# Minibinder variants against Lipoprotein

The target is Lipoprotein, possibly a single domain of it.

Target sequence: MKTIMMFFLILFANSCYSGEEHKSTPLGEAAINIPVKWKVNKKNDCLIMRAEHVNASDYLKLCRNSSSEESEESEESDYFTMNDRGEWEAVTDGIPVLADINVTSKFTGMSAVISCKYEDDAGYHSEQCFQAEINLPKKINFIFTGRGDPSLFNYYKSIYLSFKVR

Starting binder sequence: NPQLDAIVAEYIAFNKALGAGFREDLAEIRARTGEGSPEEEERIEALRKEYYRRAKKHFRASQELVQEVEENQ

Predicted structure:
Amino acid sequence: MKTIMMFFLILFANSCYSGEEHKSTPLGEAAINIPVKWKVNKKNDCLIMRAEHVNASDYLKLCRNSSSEESEESEESDYFTMNDRGEWEAVTDGIPVLADINVTSKFTGMSAVISCKYEDDAGYHSEQCFQAEINLPKKINFIFTGRGDPSLFNYYKSIYLSFKVR
Amino acid sequence: NPQLDAIVAEYIAFNKALGAGFREDLAEIRARTGEGSPEEEERIEALRKEYYRRAKKHFRASQELVQEVEENQ
Repeated sequence: MKTIMMFFLILFANSCYSGEEHKSTPLGEAAINIPVKWKVNKKNDCLIMRAEHVNASDYLKLCRNSSSEESEESEESDYFTMNDRGEWEAVTDGIPVLADINVTSKFTGMSAVISCKYEDDAGYHSEQCFQAEINLPKKINFIFTGRGDPSLFNYYKSIYLSFKVR
Repeated sequence: NPQLDAIVAEYIAFNKALGAGFREDLAEIRARTGEGSPEEEERIEALRKEYYRRAKKHFRASQELVQEVEENQ
């Protein structure tokens, strides 16, 4: 796809979030491409990712969730629901928004920017968050939650869109 | 890539059909129960769970097809 674009478009398409070198970072069955200068901490089955020079509230978190094949998995998503018109929308504290349906050569999923609440060392916050959900076979599910300055959400979405099963 | 285009088209068609089915089933629940009653709320919630289950099954199947396209590249 990129090879047909003119130089201007190819450069912007390749660099729409940072233009930086990226590192493939695994989490369970999956991997995502994270800019090499970002700080990444793994805790439990989650990656917590922060750009350089950001506040503590500015992070992207990716968590892997799984159920045993013998367990019943959740019958609901905490993040997306079908509205009365039969459309997917994001679960949010604020105005409902339709989910983006994402299909790449590597995965299918849903994403949205929502109103959210969260608590950190600075207290309670009510802001916007990036949310995404990917459901894989064998009752495996991946959840992205991006918080902080809205200017970071394009970077969060670009990392999400790099998702692949390894 | 024609294979990926077909998967995207099928995924869109599935979600459209799923939504239409949900609207039809929701309308039937509302016609058969009292508006705002606990019974209506329970049936609507069960309907959402069933439709989410159907969607997850299909999302997972679509993921397998996408991986096949990648592997055949």

All structures and binding outcomes described here are computed predictions, and none comes from an experiment.

## 1. p.Leu26Ser

What p.Leu26Ser does, basically, is reduce predicted binding relative to the starting design, which remains the incumbent (the best design so far). Leu26, in the binder's first helix, rests against target Asp84. Serine is shorter and polar, so it probably covers less of that loop, but the variant has no reliably modelled complex to confirm this.

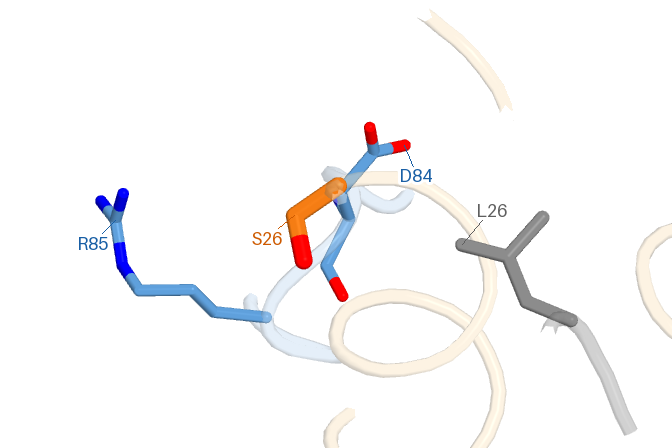
Close-up of p.Leu26Ser laid onto the incumbent's pose, with the old side chain in gray, the new one in orange, and target Asp84 and Arg85 in blue. Each close-up shows one of several predicted models, with close polar atoms joined by dashes; the discussion ignores those that don't recur across predictions.

## 2. p.Arg48Val + p.Lys56Glu

The model says p.Arg48Val + p.Lys56Glu weakens the interface with the target. In the binder's second helix, Arg48 forms a salt bridge with target Asp84, and Lys56 forms one with target Glu73. Removing one positive charge and reversing the other plausibly suits this acidic surface poorly. The variant's placement is uncertain, and the two effects cannot be separated.

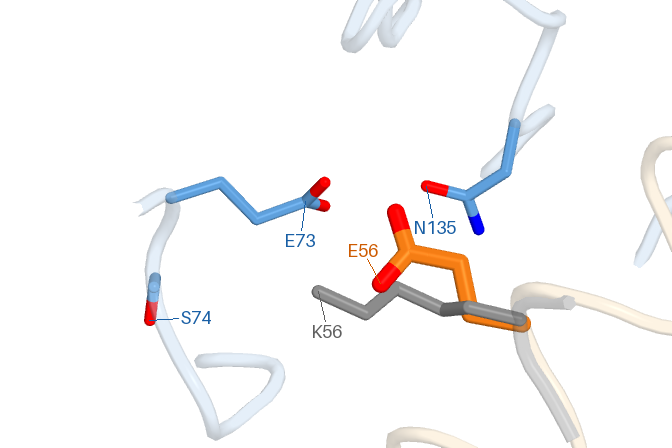
The p.Lys56Glu mutation laid onto the incumbent's pose, with target Glu73, Ser74 and Asn135.

## 3. p.Phe22Ile

Predicted binding affinity following p.Phe22Ile turns out lower. Binder Phe22, in helix 1, lies against target Met82 and Asp84. Isoleucine is still hydrophobic, which suggests that the reach or flat shape of the ring matters, although the new contacts cannot be assigned with confidence.

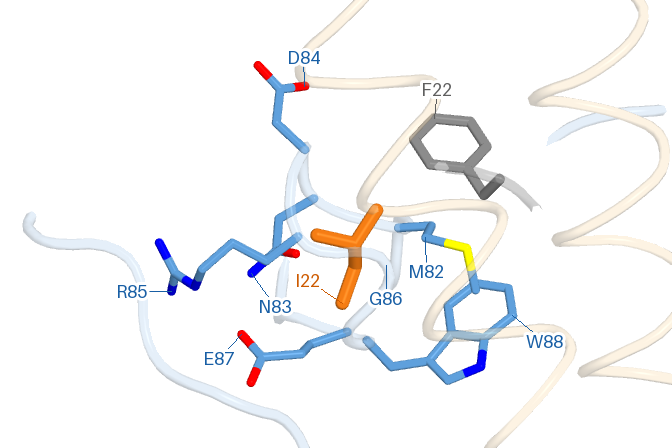
The p.Phe22Ile mutation overlaid on the incumbent's pose, beside target Met82 through Trp88.

## 4. p.Arg48Phe

With the incumbent as reference, the binder's computed affinity for the target decreases following p.Arg48Phe. Besides pairing with target Asp84, binder Arg48 donates a hydrogen bond to the backbone of target Met82. A phenyl ring offers neither charge nor a donor, a likely reason for the loss. No dependable binding mode emerges.

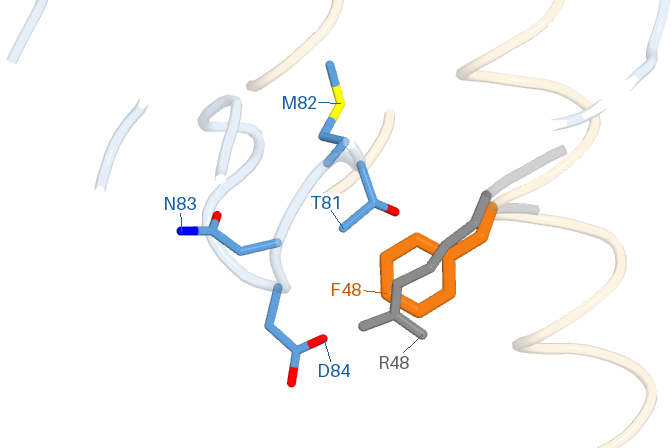
Close-up of p.Arg48Phe with target Thr81, Met82, Asn83 and Asp84.

## 5. p.Glu45Phe

Introducing p.Glu45Phe is expected to lower binding to the target. Binder Glu45, in helix 2, sits near the similarly charged target Glu76, so removing its charge might seem helpful. The variant cannot be placed reliably, and the known contacts do not explain the result.

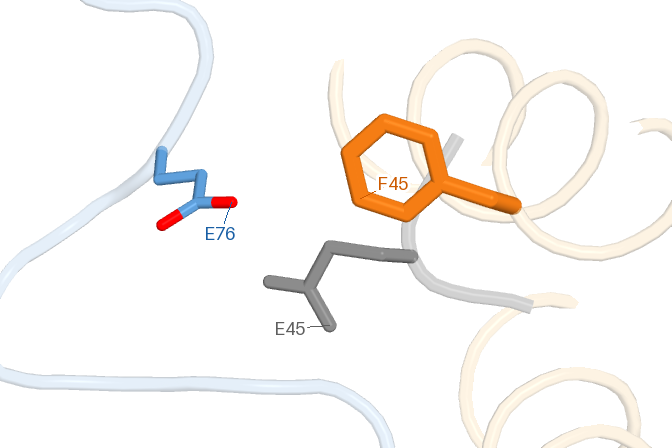
The p.Glu45Phe mutation laid onto the incumbent's pose, next to target Glu76.

## 6. p.Arg48Lys

In essence, p.Arg48Lys leaves predicted binding about as it was, and the incumbent stays. Binder Lys48 only grazes target Thr81, Met82 and Asp84, without arginine's salt bridge or hydrogen bond. Elsewhere, binder Lys56 and Arg60 let go of target Glu73, while Arg60 picks up target Glu75 and Asn141. A positive charge at position 48 may matter more than its exact bonds.

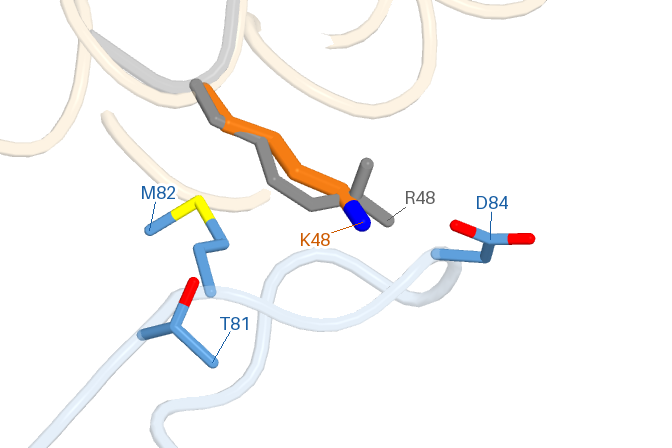
Close-up of p.Arg48Lys with target Thr81, Met82 and Asp84.

## 7. p.Gly19Phe

According to the model, p.Gly19Phe weakens the interface. Binder Gly19, in helix 1, lies just within reach of target Met82, Arg85 and Gly86. A large ring probably lacks room where the helix passes this turn, though there is no trustworthy structure of the variant to show a clash.

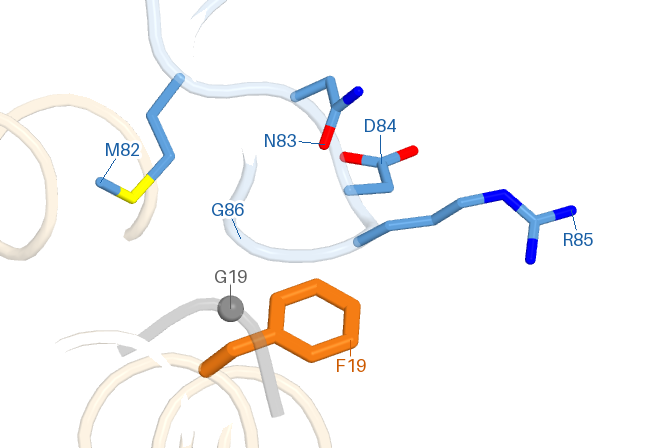
Close-up of p.Gly19Phe with target Met82 through Gly86.

## 8. p.Arg30His

Computed affinity after p.Arg30His comes out lower. Binder Arg30 extends from helix 1 to form a salt bridge with target Asp84. Histidine is shorter and mostly uncharged at neutral pH, so it presumably cannot sustain that pairing. How this variant sits on the target is unresolved.

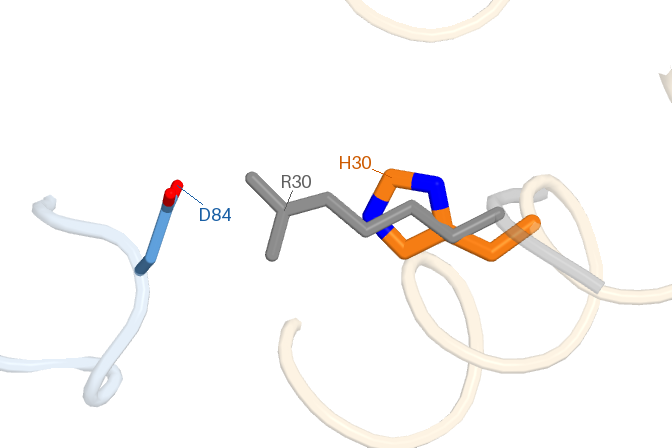
Close-up of p.Arg30His with target Asp84.

## 9. p.Leu26Pro

Relative to the incumbent, predicted affinity falls following p.Leu26Pro, and no clear docking arrangement is found. Proline lacks a backbone amide hydrogen and may distort helix 1. Since serine also fares worse here, losing binder Leu26's contact with target Asp84 is a plausible shared cause.

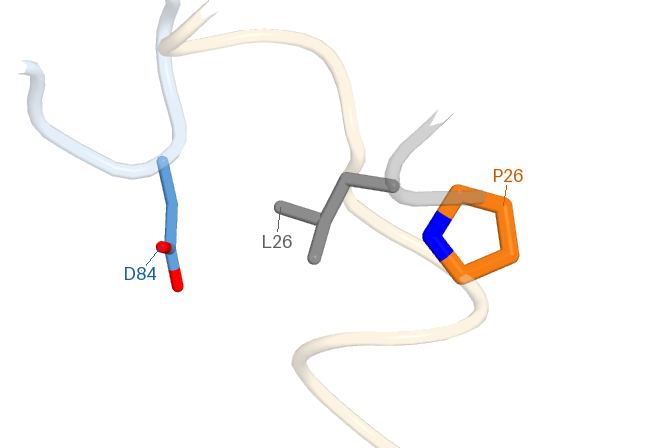
The p.Leu26Pro mutation overlaid on the incumbent's pose, with target Asp84.

## 10. p.Phe22Thr

Introducing p.Phe22Thr is predicted to lower binding, and it leaves the binder's position in doubt. Like isoleucine, threonine is smaller than phenylalanine and branched at the beta carbon. Both may cover target Met82 less well, and such branching can also be unfavorable in a helix.

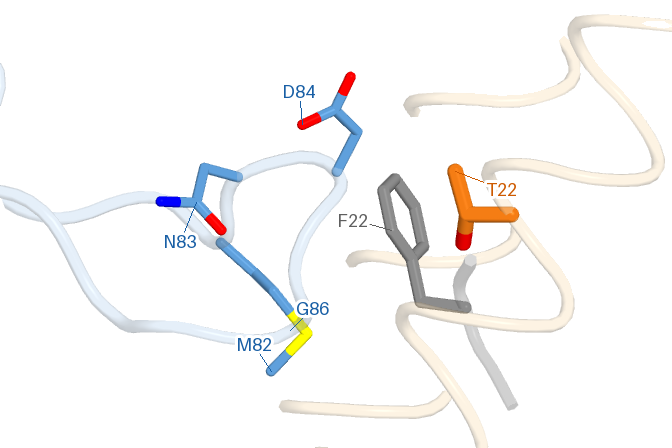
Close-up of p.Phe22Thr with target Met82, Asn83, Asp84 and Gly86.

## 11. p.Tyr52Thr + p.Gln67Leu

What p.Tyr52Thr + p.Gln67Leu does is boost predicted binding greatly, and both helix 2 mutations enter the incumbent. Binder Tyr52 lies against target Glu75, Glu76, Ser77 and Trp88 and hydrogen bonds to Glu133, whereas Thr52 only skims target Asp78, Phe80, Thr81 and Trp88. Binder Leu67 keeps glutamine's contact with target Val165, now with a nonpolar side chain.

Binder Lys56 gains salt bridges with target Asp78 and Glu133, and binder Glu45 no longer sits near target Glu76. The acidic loop may settle more favorably, or leucine may suit Val165 better, but neither mutation can be credited alone.

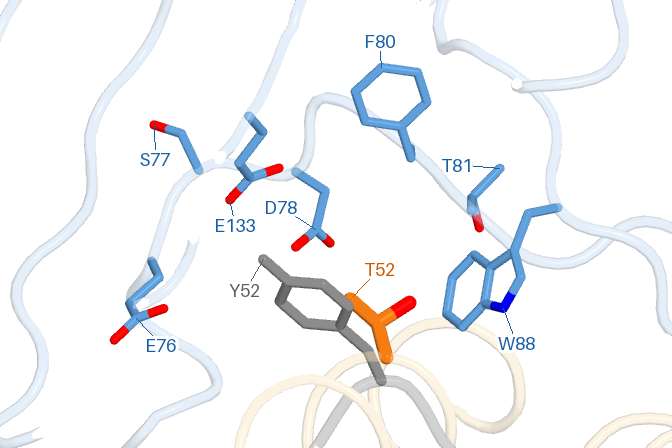
Close-up of p.Tyr52Thr with target Glu76, Ser77, Asp78, Phe80, Thr81, Trp88 and Glu133.

## 12. p.Val8Leu + p.Leu67Ser

The model says p.Val8Leu + p.Leu67Ser weakens the interface severely. Binder Ser67 has no lasting target contact to replace leucine's with Val165. In helix 1, Leu8 still meets target Val103 and adds target Phe7, but binder Tyr11 loses target Val103 and Thr108. Binder Lys56 also loses its bridge to target Asp78. Either the lost hydrophobic contact or the extra bulk at position 8 could be responsible.

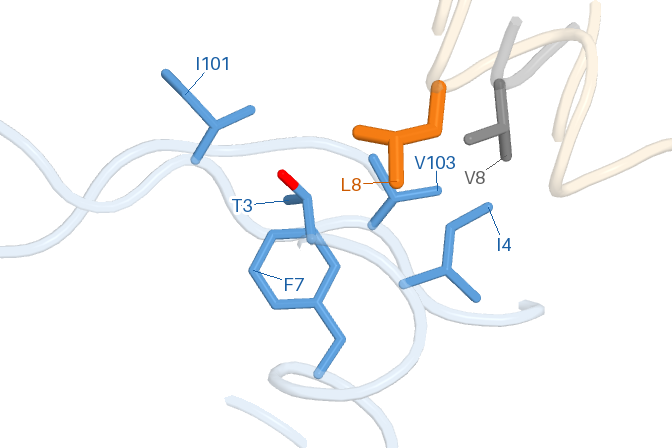
Close-up of p.Val8Leu with target Thr3, Ile4, Phe7, Ile101 and Val103.

## 13. p.Val8Glu + p.Thr52Tyr

Modelled affinity following p.Val8Glu + p.Thr52Tyr turns out much lower. Binder Glu8 keeps the contact with target Val103 but sets a charge against a nonpolar side chain. With tyrosine back against target Glu75 to Ser77, binder Glu45 again approaches target Glu76, and binder Lys56 loses target Asp78. Both mutations may contribute.

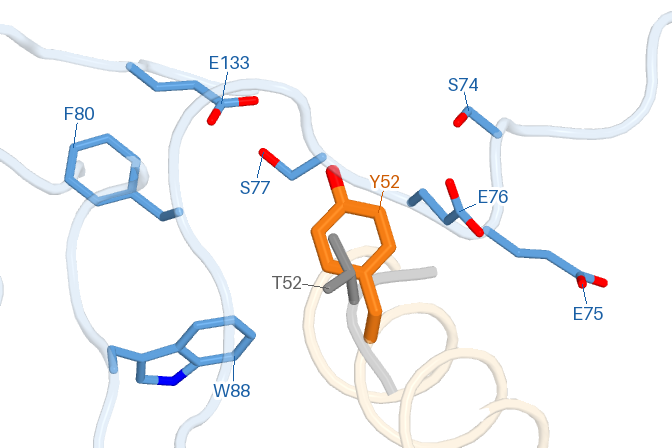
Close-up of p.Thr52Tyr with target Ser74 through Ser77, Phe80, Trp88 and Glu133.

## 14. p.Tyr11Lys

With the incumbent as reference, predicted affinity increases sharply following p.Tyr11Lys, and the mutation is carried forward. Binder Tyr11, in helix 1, rests on target Ile101, Val103 and Thr108. Lysine keeps the latter two and adds a hydrogen bond to Thr108, so a flexible chain with a polar tip appears to suit this strand.

Nearby contacts also shift. Binder Phe59 moves from target Trp88 to Thr108, binder Thr52 settles against target Trp88, and binder Gln63 gives up target Phe107 and Thr108.

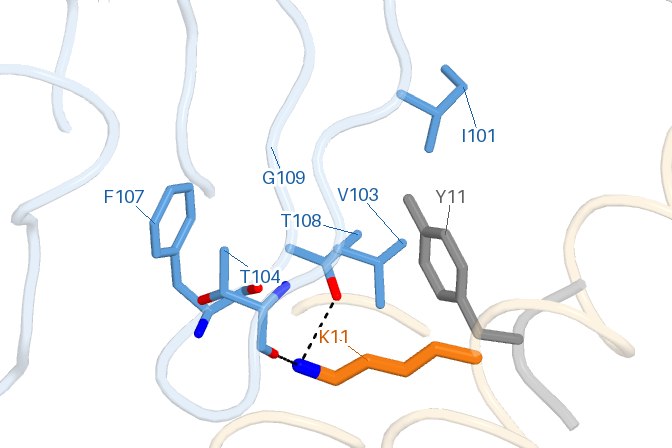
Close-up of p.Tyr11Lys with target Ile101, Val103, Thr104, Phe107, Thr108 and Gly109.

## 15. p.Arg23Tyr

Introducing p.Arg23Tyr is expected to lower binding substantially. Binder Arg23, in helix 1, lies along target Arg85 and hydrogen bonds to its backbone. Tyrosine keeps the contact without the bond, and binder Thr52 loses target Trp88. The missing bond, or the loss of positive charge near target Asp84, may account for the drop.

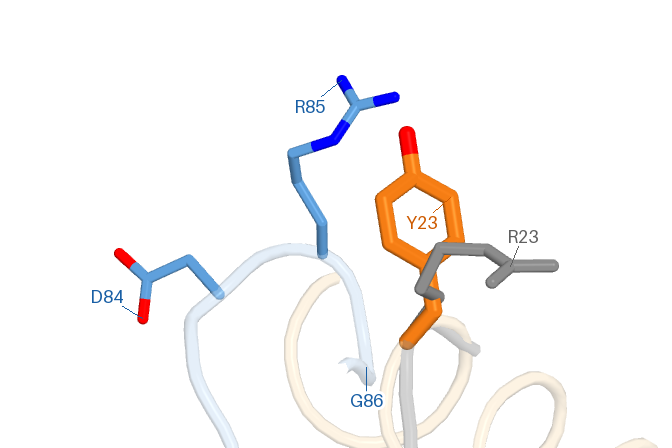
Close-up of p.Arg23Tyr with target Asp84, Arg85 and Gly86.

## 16. p.Thr52Trp

Basically, p.Thr52Trp leaves computed binding about where it was, so the incumbent keeps threonine. Binder Thr52 contacts target Asp78 and Trp88, while tryptophan spreads across target Glu76, Ser77, Trp88, Glu133 and Asn135. However, binder Lys56 loses its bridge to target Glu133, and binder Glu45 nears target Glu76 again. The added surface may offset poorer electrostatics, so position 52 need not be small.

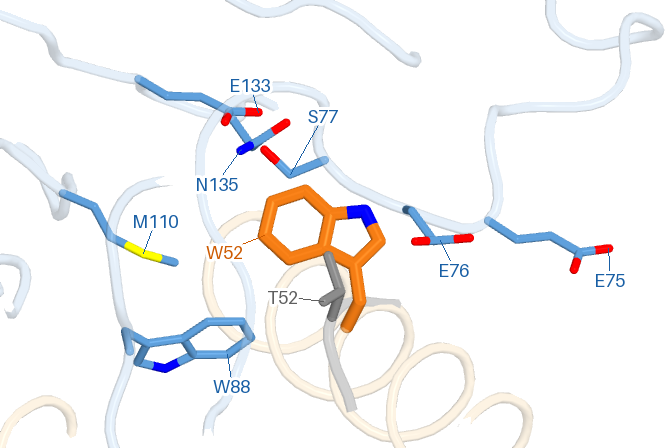
Close-up of p.Thr52Trp with target Glu75 through Ser77, Trp88, Met110, Glu133 and Asn135.

## 17. p.Lys56Asp

The model indicates that p.Lys56Asp greatly weakens the interface. Binder Lys56 pairs with target Asp78 and Glu133 and leans on Asn135. Aspartate would likely be repelled by those acids, although no reliable complex is obtained. This reading also fits variant 2, which includes glutamate here.

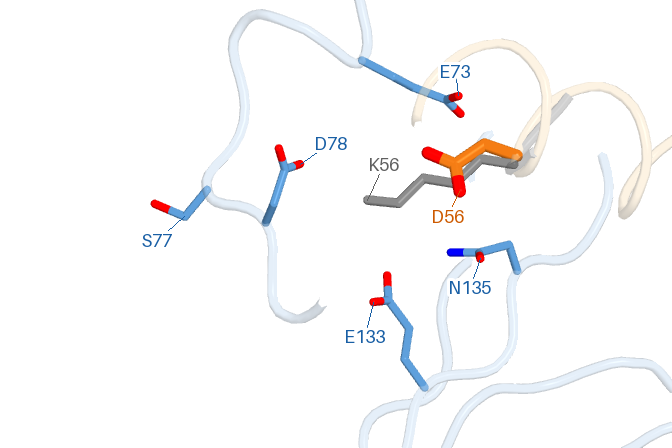
The p.Lys56Asp mutation laid onto the incumbent's pose, with target Glu73, Ser77, Asp78, Glu133 and Asn135.

## 18. p.Arg30Ile + p.Val66Leu

Predicted affinity following p.Arg30Ile + p.Val66Leu turns out far lower. Binder Ile30 loses the salt bridge to target Asp84 and finds no stable partner. In helix 2, Leu66 sits against target Ser105, Lys106 and Phe107, where valine only brushes the first two. Given variant 8, the lost bridge is the likelier cause, but Leu66 is not tested alone.

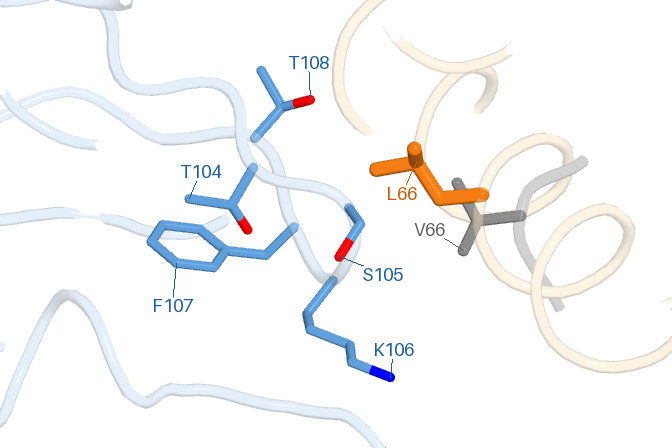
Close-up of p.Val66Leu with target Thr104 through Thr108.

## 19. p.Ala55Tyr

Compared with the incumbent, computed affinity increases following p.Ala55Tyr, and the mutation is kept. Binder Ala55, in helix 2, touches target Trp88, and tyrosine extends to target Met110 as well, plausibly filling out this hydrophobic patch. Binder Lys56 and Arg60 gain salt bridges with target Glu76. These gains seem to outweigh the packing lost between binder Lys11, Leu18 and Phe59 and target Thr108, Met82 and Met110, respectively.

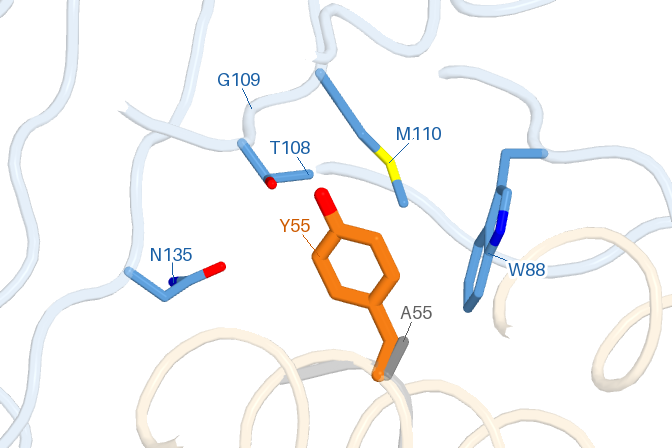
Close-up of p.Ala55Tyr with target Trp88, Thr108, Gly109, Met110 and Asn135.

## The final design and the target's preferences

The best design overall is variant 19, which carries p.Tyr11Lys + p.Tyr52Thr + p.Ala55Tyr + p.Gln67Leu. It is predicted to bind far better than the starting design, and its interface is modelled with confidence.

Final binder sequence: NPQLDAIVAEKIAFNKALGAGFREDLAEIRARTGEGSPEEEERIEALRKEYTRRYKKHFRASQELVLEVEENQ

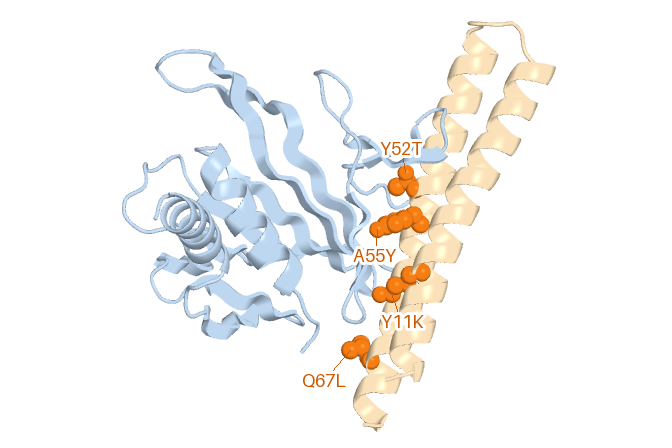
The whole final complex, with the target in pale blue, the binder in pale orange, and side chains that differ from the start as orange spheres.

The predictions favor positive binder residues facing the target's acids. Arg30 and Arg48 converge on target Asp84, with lysine tolerated at position 48. Binder Lys49, Lys56 and Arg60 engage the patch formed by target Glu76, Asp78 and Glu133. Arginine is also preferred to tyrosine at binder position 23, beside target Arg85.

Around these charges, the predictions favor closely fitted packing: binder Phe22 on target Met82, Leu26 against target Asp84, and Tyr55 over target Trp88 and Met110. Binder position 11 does better with lysine, which in the final model hydrogen bonds to target Thr108 and the backbone of Thr104 and Phe107. Binder Thr52 and Leu67, the latter on target Val165, are supported as a pair, while valine at position 8 is only ever replaced alongside another mutation.

On the same predicted evidence, a binder should avoid an acid at position 56, the loss of positive charge at 23, 30 or 48, smaller branched residues at 22, serine or proline at 26, and phenylalanine at 19 or 45.